# Refining a nanobody against the UPF0235 protein JCR33_10640

The target is JCR33_10640, a UPF0235 family protein from Alphaproteobacteria. Its binding site spans strands and loops, with exposed leucines beside arginines and lysines. The binder is a 116-residue nanobody (VHH), numbered sequentially rather than by an antibody scheme. Every structure described here, and every gain, loss or tie, is a computational estimate rather than a measurement.

Target sequence: MADANAFWRHVDDGLLLAVRVTPKASADRIEGPLSLDDGSVRLALKVRAVPDKGAANKAVEALIAKAFGVRKSDVAVTSGSTSRLKTVRIDGEPGALASRARTLVEP

Starting binder: EVQLVESGGGLVQAGGSLRLSCAASGSIFGINEMGWYRQAPGKQRVVVASIDSDGLKMYSNSVKGRFTISRDNAKNTVYLQMNSLKPEDTAVYYCWLDLDGRGEYWGQGTQVTVSS

In silico complex, binder last:
């Protein structure tokens, strides 16, 4: 049973992640799942990259690839390319990817 | 230099409320995000709530619906209203801010203790 407050969902060949990105931050790091005022849950990320010429999106892809233990080529920002609220696709076996995502939820 | 001054912590019974404040001073132009983290004994420091420069608020799942973050831009102050406090909210609470890629800064921490 999926966690009702999960920031990810299964798709055929991977996961879709809902993320919230702070660009031009002082660090590249994953903060963990956070809830917005509307009750939706997103994985909060910080990247040093500026939101210019796709630099922030590339930094997001790299950070997520490292966290999930996948290749950078397996990770792509698929919507919200000019928005702090983005959707990120990770290609791979969905069950294994979801197990990794759950480690980001638990303290 | 940047200084963060936290206040409002203390001892409260379960079900009670506290309001934390954090005033930022010094070379603080261009605040990108402000927020609160907490660290319980034996645990790592985790984010509780944040508010970005557009006013977007975010909360950890454990405090959603009970805590409210807000900021007063004129005073460079961030607040955390903590209602319906539980013993598991016991922690040192740290104010935090990020200056638009030029540095992140932490307060010294304020103890919140919730007795059952």
């Amino acid at each position: 049973m999926a966690d009702a407050n999960a920031f990810w969902r299964h798709v055929d060949d991977g996961l879709l992640l809902a993320v919230r990105v702070t660009p031009k931050a002082s660090a590249d790091r994953i903060e963990g799942p956070l809830s917005l005022d509307d009750g939706s849950v997103r994985l909060a990320l910080k990247v040093r990259a500026v939101p210019d010429k796709g630099a922030a999106n590339k930094a997001v892809e790299a950070l997520i690839a490292k966290a999930f233990g996948v290749r950078k080529s397996d990770v792509a920002v698929t919507s919200g390319s000019t928005s702090r609220l983005k959707t990120v696709r990770i290609d791979g076996e969905p069950g294994a990817l979801a197990s990794r995502a759950r480690t980001l939820v638990e303290p | 230099e940047v200084q963060l001054v936290e206040s409002g912590g203390g001892l409260v019974q379960a079900g009670g409320s506290l309001r934390l404040s954090c005033a930022a001073s010094g070379s603080i132009f261009g605040i990108n995000e402000m927020g609160w983290y907490r660290q319980a004994p034996g645990k790592q420091r985790v984010v509780v709530a944040s508010i970005d420069s557009d006013g977007l608020k975010m909360y950890s799942n454990s405090v959603k619906g009970r805590f409210t973050i807000s900021r007063d831009n004129a005073k460079n102050t961030v607040y955390l209203q903590m209602n319906s406090l539980k013993p598991e909210d016991t922690a040192v609470y740290y104010c935090w801010l990020d200056l638009d890629g030029r540095g992140e800064y932490w307060g010294q921490g304020t103890q919140v203790t919730v007795s059952s």

Initially, the binder's CDR2 lies against target residues 34 to 37. Binder Met58 rests on target Arg20, Leu34 and Leu36, binder Tyr59 pairs its backbone with target Ser35, and Glu33 in CDR1 hydrogen-bonds to target Thr22.

Mutations are always in the binder. Each variant is built on and compared with the reference, meaning the best design so far.

## The CDR loops and the target's basic residues

The Asn32Gln, Asp100Ser, Gly101Gln form of the binder is predicted to grip the target about as tightly as the starting design. In CDR1, residue 32 trades a glancing contact with target Arg84 for packing on target Lys24. In CDR3, Ser100 hydrogen-bonds to the backbone of that lysine, which Asp100 only grazed, while residue 101 loses its faint contact there. Binder Asp98 also gains a salt bridge to target Lys46. These new contacts bring no clear benefit, and the reference stays.

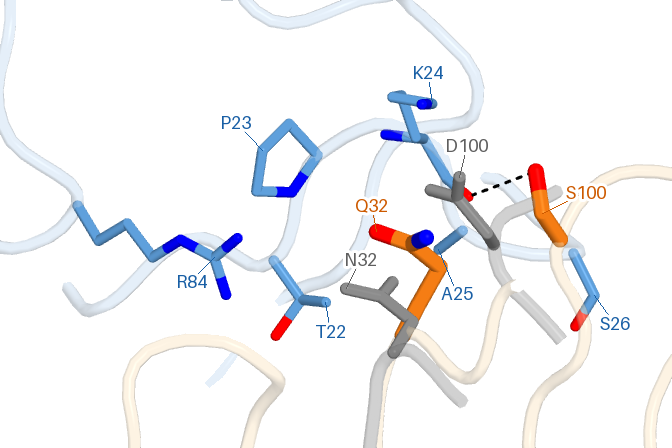
Asn32Gln and Asp100Ser near target Lys24 and Arg84, with old side chains gray, new ones orange and target residues blue. Each close-up shows one of several predicted models, with close polar atoms joined by dashes; some don't hold up in repeat predictions, and the text doesn't count them.

Comparing Asn32Arg, Lys57Ser, Tyr59Phe with the reference, the predicted advantage goes to the reference. In CDR2, Ser57 replaces packing on target Asp37 with hydrogen bonds, and Phe59 keeps the backbone pairing. Arg32, however, brings a positive charge close to target Arg84, and repulsion may outweigh the added bonds.

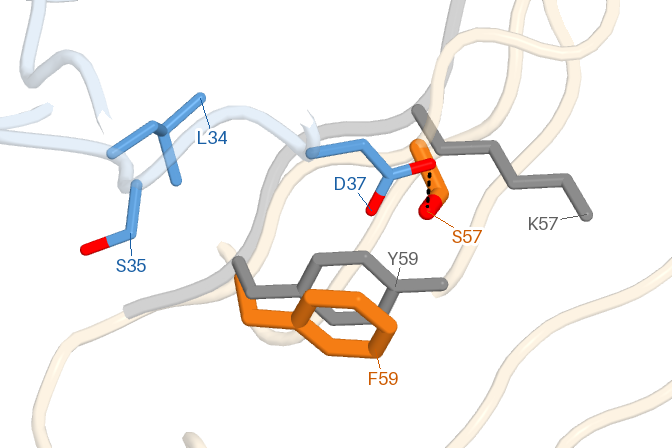
Lys57Ser and Tyr59Phe beside target Leu34, Ser35 and Asp37.

All told, the Gly101Ile, Gly103His variant is expected to bind more weakly. Gly101 only brushed target Lys24, and Gly103 had no lasting contact. The variant cannot be placed reliably on the target. Glycine permits unusual backbone angles, so these bulkier residues may distort CDR3.

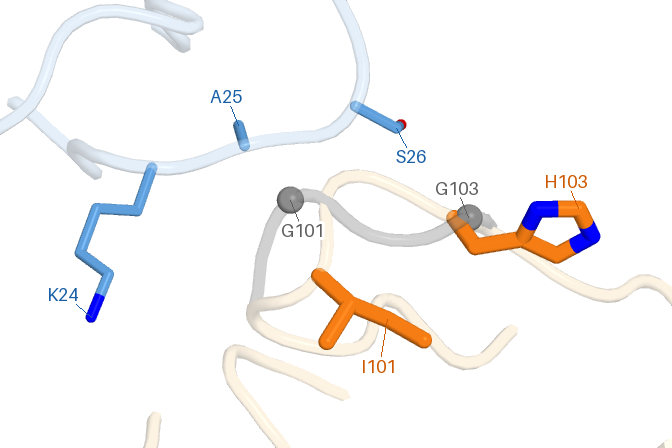
Gly101Ile and Gly103His near target Lys24, Ala25 and Ser26.

For the CDR3 pair Trp96Glu, Glu104Tyr, the computed result is a loss of binding relative to the reference. Trp96 lightly touched target Lys46, and Glu104 lightly touched target Ser26 and Arg29. No dependable binding arrangement emerges, and those faint contacts do not explain why.

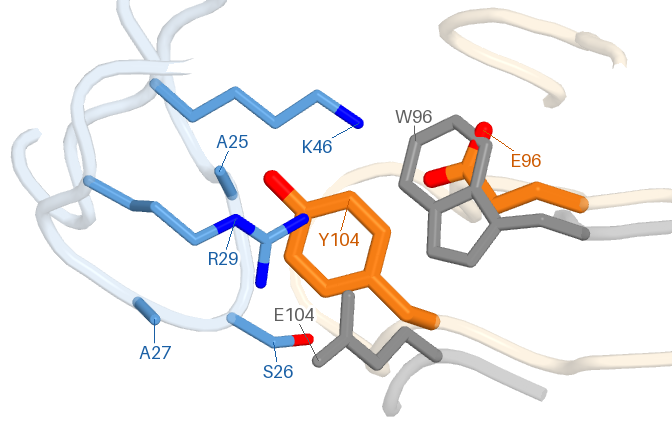
Trp96Glu and Glu104Tyr near target Ser26, Arg29 and Lys46.

The binder with Lys57Ile, Asp98Glu, Asp100Glu should bind far less avidly than the reference. Its position on the target is uncertain. Lys57 had packed on target Asp37, while the two aspartates made little contact. Both acids keep their charge, so their extra length or the loss of the lysine may be responsible.

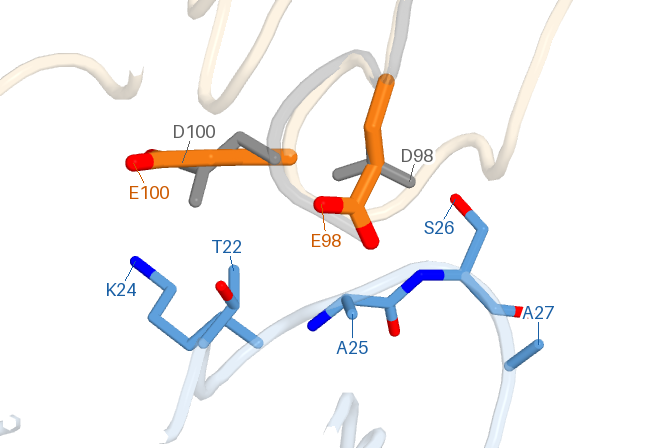
Asp98Glu and Asp100Glu, superposed on the reference pose, near target Thr22, Lys24 and Ser26.

## CDR2 and the surface around target Arg20, Leu34 and Leu36

With Asp52Thr, Leu56Glu, Trp96Tyr, predicted binding improves. Residue 56 exchanges packing on target Leu36 and Leu85 for a salt bridge to target Arg20. Tyr96 settles against target Lys46, which tryptophan only grazed. Thr52, like the aspartate before it, skims target Arg20 and Arg84, and binder Lys57 stops packing on target Asp37. The charge pair and the better-seated ring are both plausible contributors. This variant becomes the reference.

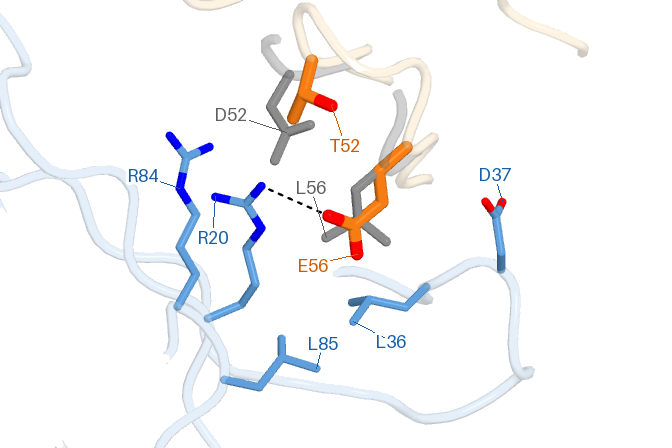
Leu56Glu and Asp52Thr near target Arg20, Leu36, Arg84 and Leu85.

The Met58Ser, Gly101Ser form is predicted to grip the target far less tightly. It has no trustworthy docked position. Serine is probably too small and polar to cover target Arg20, Leu34 and Leu36 as methionine did. The other mutation may also disturb the backbone hydrogen bond that Gly101 now makes with target Lys24.

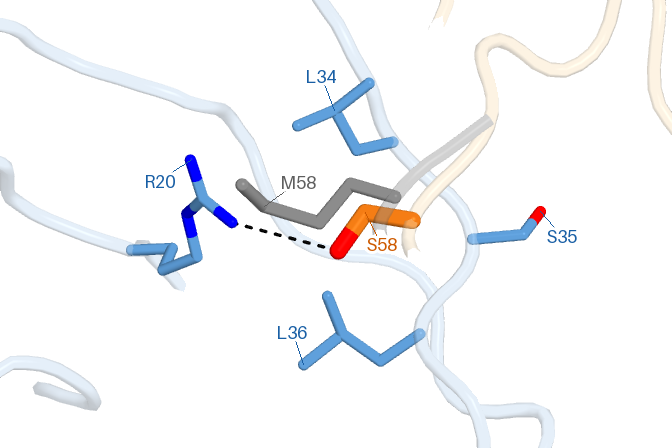
Met58Ser facing target Arg20, Leu34 and Leu36.

Between Lys57Tyr, Tyr59Gln and the reference, the reference has a large advantage in modelled binding. Tyr57 packs on target Asp37 and pairs with its backbone, where lysine had only a light touch. Gln59 preserves the backbone bond to target Ser35, and binder Tyr37 gains a hydrogen bond to target Arg29. The contacts do not account for the loss, a reminder that a busier interface need not be a better one.

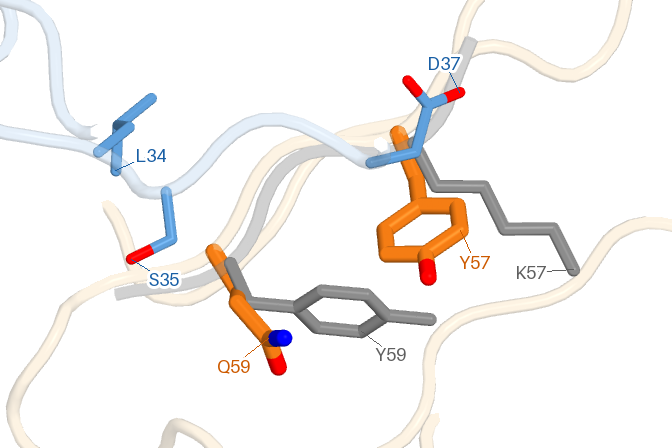
Lys57Tyr and Tyr59Gln beside target Leu34, Ser35 and Asp37.

Overall, the Ser50Leu, Met58Tyr, Asp100Leu variant is expected to bind more strongly. Tyr58 covers the same target residues as methionine, and its broad ring may suit both the leucines and the flat charged group of Arg20. Leu50 lightly touches target Arg20 as well as Leu34, which serine already grazed. Residue 100 gives up a salt bridge to target Lys24 and packs on target Arg84.

The binder also shifts on the target. Its Glu33 leaves target Lys46 for salt bridges with target Arg20 and Arg84, and its framework Tyr37 hydrogen-bonds to that lysine. The Glu56 salt bridge and Tyr96 packing disappear. With so much rearranged, no single mutation can take the credit. All three carry forward in the new reference.

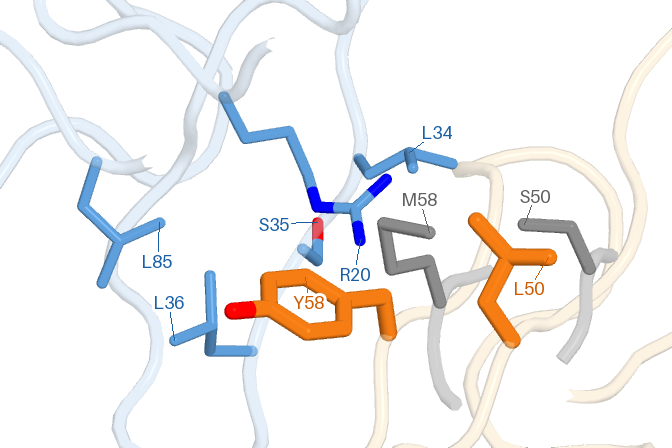
Met58Tyr and Ser50Leu near target Arg20, Leu34 and Leu36.

For Glu33Asp, Tyr58Pro, the calculation shows weaker binding than the reference. Asp33 retains the salt bridges to both target arginines, and binder Asn32 gains a hydrogen bond to target Arg84. Pro58 still meets target Leu34 and Leu36 but no longer packs on Arg20. That lost coverage, or proline's constraint on the backbone, could explain the decline.

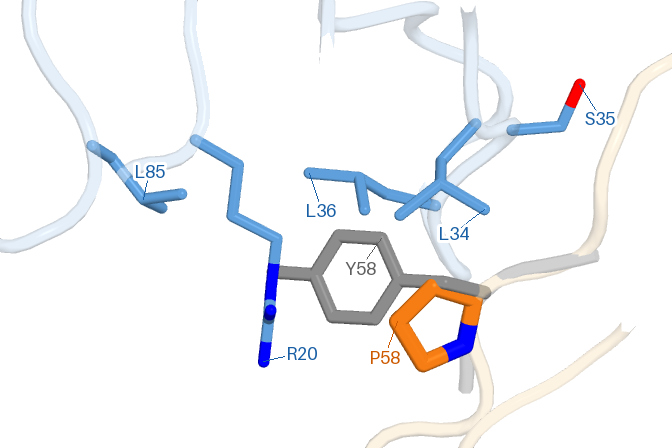
Tyr58Pro facing target Arg20, Leu34 and Leu36.

The binder with Leu50Ser, Tyr58His, Gly101Ser should bind much less avidly than the reference. No convincing complex is obtained. Leu50 and Gly101 had only marginal contacts, whereas Tyr58 covered target Arg20 and the neighbouring leucines. A smaller, more polar histidine may fill that space poorly, although the other mutations could contribute.

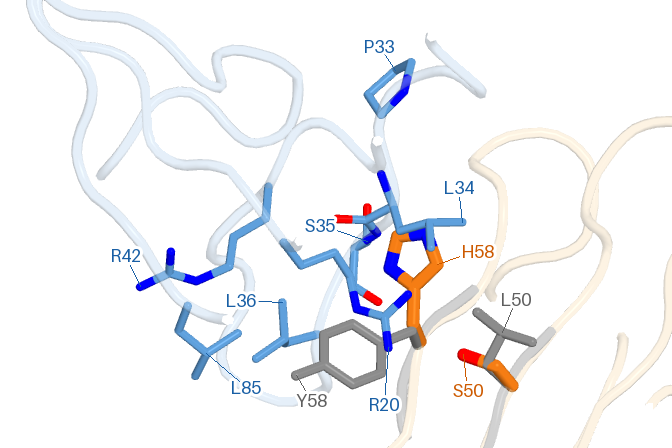
Tyr58His and Leu50Ser, superposed on the reference pose, near target Arg20, Leu34 and Leu36.

## Contacts from target Arg84 across to the strand edge

With Leu50Ser, Lys57Ile, Leu100Glu, predicted binding deteriorates sharply. Leu100 had packed on target Arg84, while Leu50 and Lys57 lay at the fringe of the contact. Glutamate might seem a natural partner for arginine, but the variant finds no reliable position, so the cause remains open.

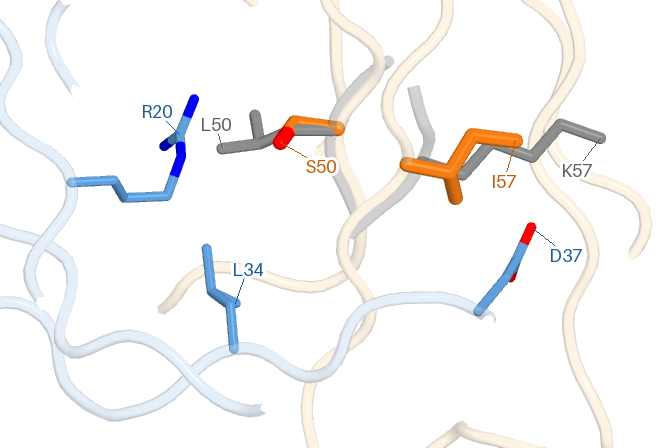
Lys57Ile and Leu50Ser, superposed on the reference pose, near target Arg20, Leu34 and Asp37.

The Glu33Asp, Leu50Phe, Tyr59Val form is modelled as gripping the target far less tightly. Its placement is uncertain too. Aspartate kept the salt bridges of residue 33 in an earlier variant, so shorter reach is an incomplete explanation. Phe50 may crowd target Arg20 and Leu34, or Val59 may unsettle the strand that pairs with target Ser35.

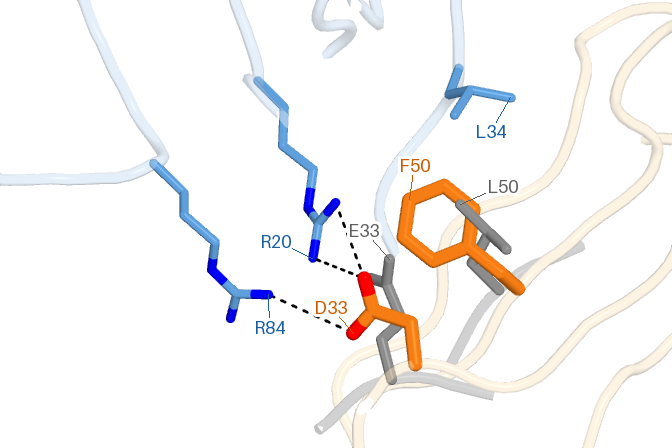
Glu33Asp and Leu50Phe near target Arg20, Leu34 and Arg84.

Comparing Glu56Leu, Leu100Asp with the reference, the predicted advantage goes to the variant. Both mutations restore starting residues. Glu56, already without its salt bridge, was packing on target Leu36, which Leu56 only brushes. Asp100 replaces packing on target Arg84 with a salt bridge, while binder Glu33 releases that arginine and keeps target Arg20. Giving each arginine its own acidic partner may help. Asp100 previously paired with target Lys24, so a residue's role can change with the binder's position. This variant becomes the reference.

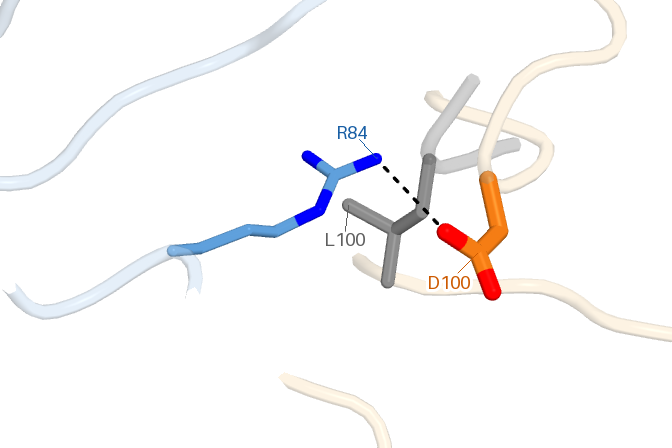
Leu100Asp beside target Arg84.

On the whole, the Glu33Leu, Tyr58Asn, Tyr96Trp variant is expected to bind far more weakly. It yields no credible complex. Tyr96 only skimmed target Thr22 and Lys46, but the other mutations remove both the acid and the ring that met target Arg20, a likely source of the loss.

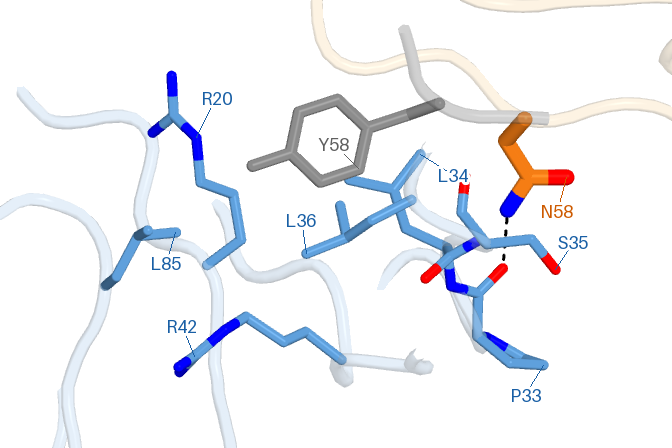
Tyr58Asn facing target Arg20, Leu34 and Leu36.

For Leu50Ala, Lys57Phe, Gly101Ala, the computed result is a large loss of binding relative to the reference. Again the binder cannot be placed with confidence. Leu50 and Lys57 touched the target lightly, and Gly101 hydrogen-bonded through its backbone to target Lys24. These residues may support loop shape more than their contacts suggest.

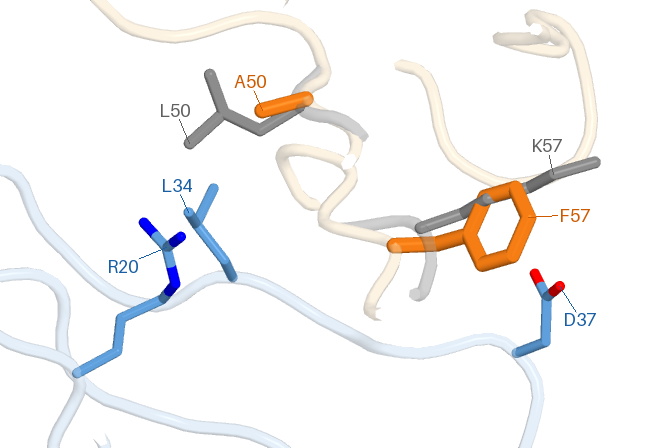
Lys57Phe and Leu50Ala, superposed on the reference pose, near target Arg20, Leu34 and Asp37.

## The complex as a whole

The best design is the reference created by Glu56Leu and Leu100Asp. It differs from the start by Ser50Leu, Asp52Thr, Met58Tyr and Trp96Tyr. It is predicted to bind far better than the starting design, and its interface is modelled with confidence.

Final binder: EVQLVESGGGLVQAGGSLRLSCAASGSIFGINEMGWYRQAPGKQRVVVALITSDGLKYYSNSVKGRFTISRDNAKNTVYLQMNSLKPEDTAVYYCYLDLDGRGEYWGQGTQVTVSS

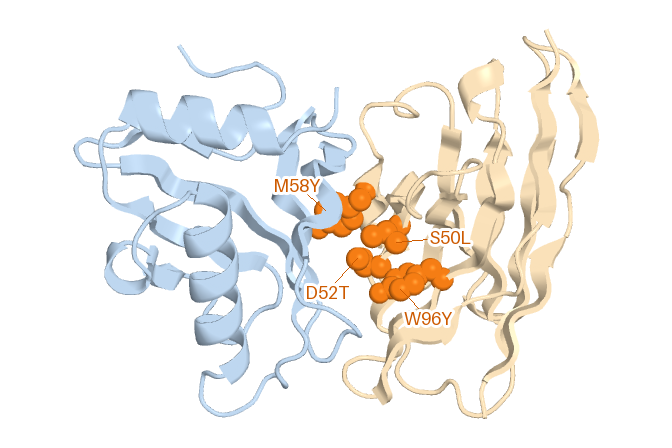
The final complex, with the target pale blue, the binder pale orange and side chains that differ from the start shown as orange spheres.

## What this target wants from a binder

The predictions favor a large, mostly nonpolar side chain at binder position 58, such as tyrosine, covering target Arg20, Leu34 and Leu36. Beside it, binder Tyr59 pairs its backbone with target Ser35. The framework also takes part, with Val47 on target Leu34, Asn61 and Lys64 at target Ser35, and Tyr37 hydrogen-bonding to target Glu31 and Lys46.

They also favor acids placed against the target's basic residues: Glu33 at target Arg20, Asp98 and Asp100 at target Arg84, and Glu104 at target Lys46. Binder Gly101 adds a backbone bond to target Lys24.

The predictions argue against small or polar replacements at 58, positive charge near target Arg84, and glutamate at 100. Variants that replaced Lys57, Tyr59 or the introduced Leu50 all fared worse, as did those replacing Gly101, apart from a tie with glutamine. Because mutations always came in groups, these cautions apply most firmly to the combinations tried.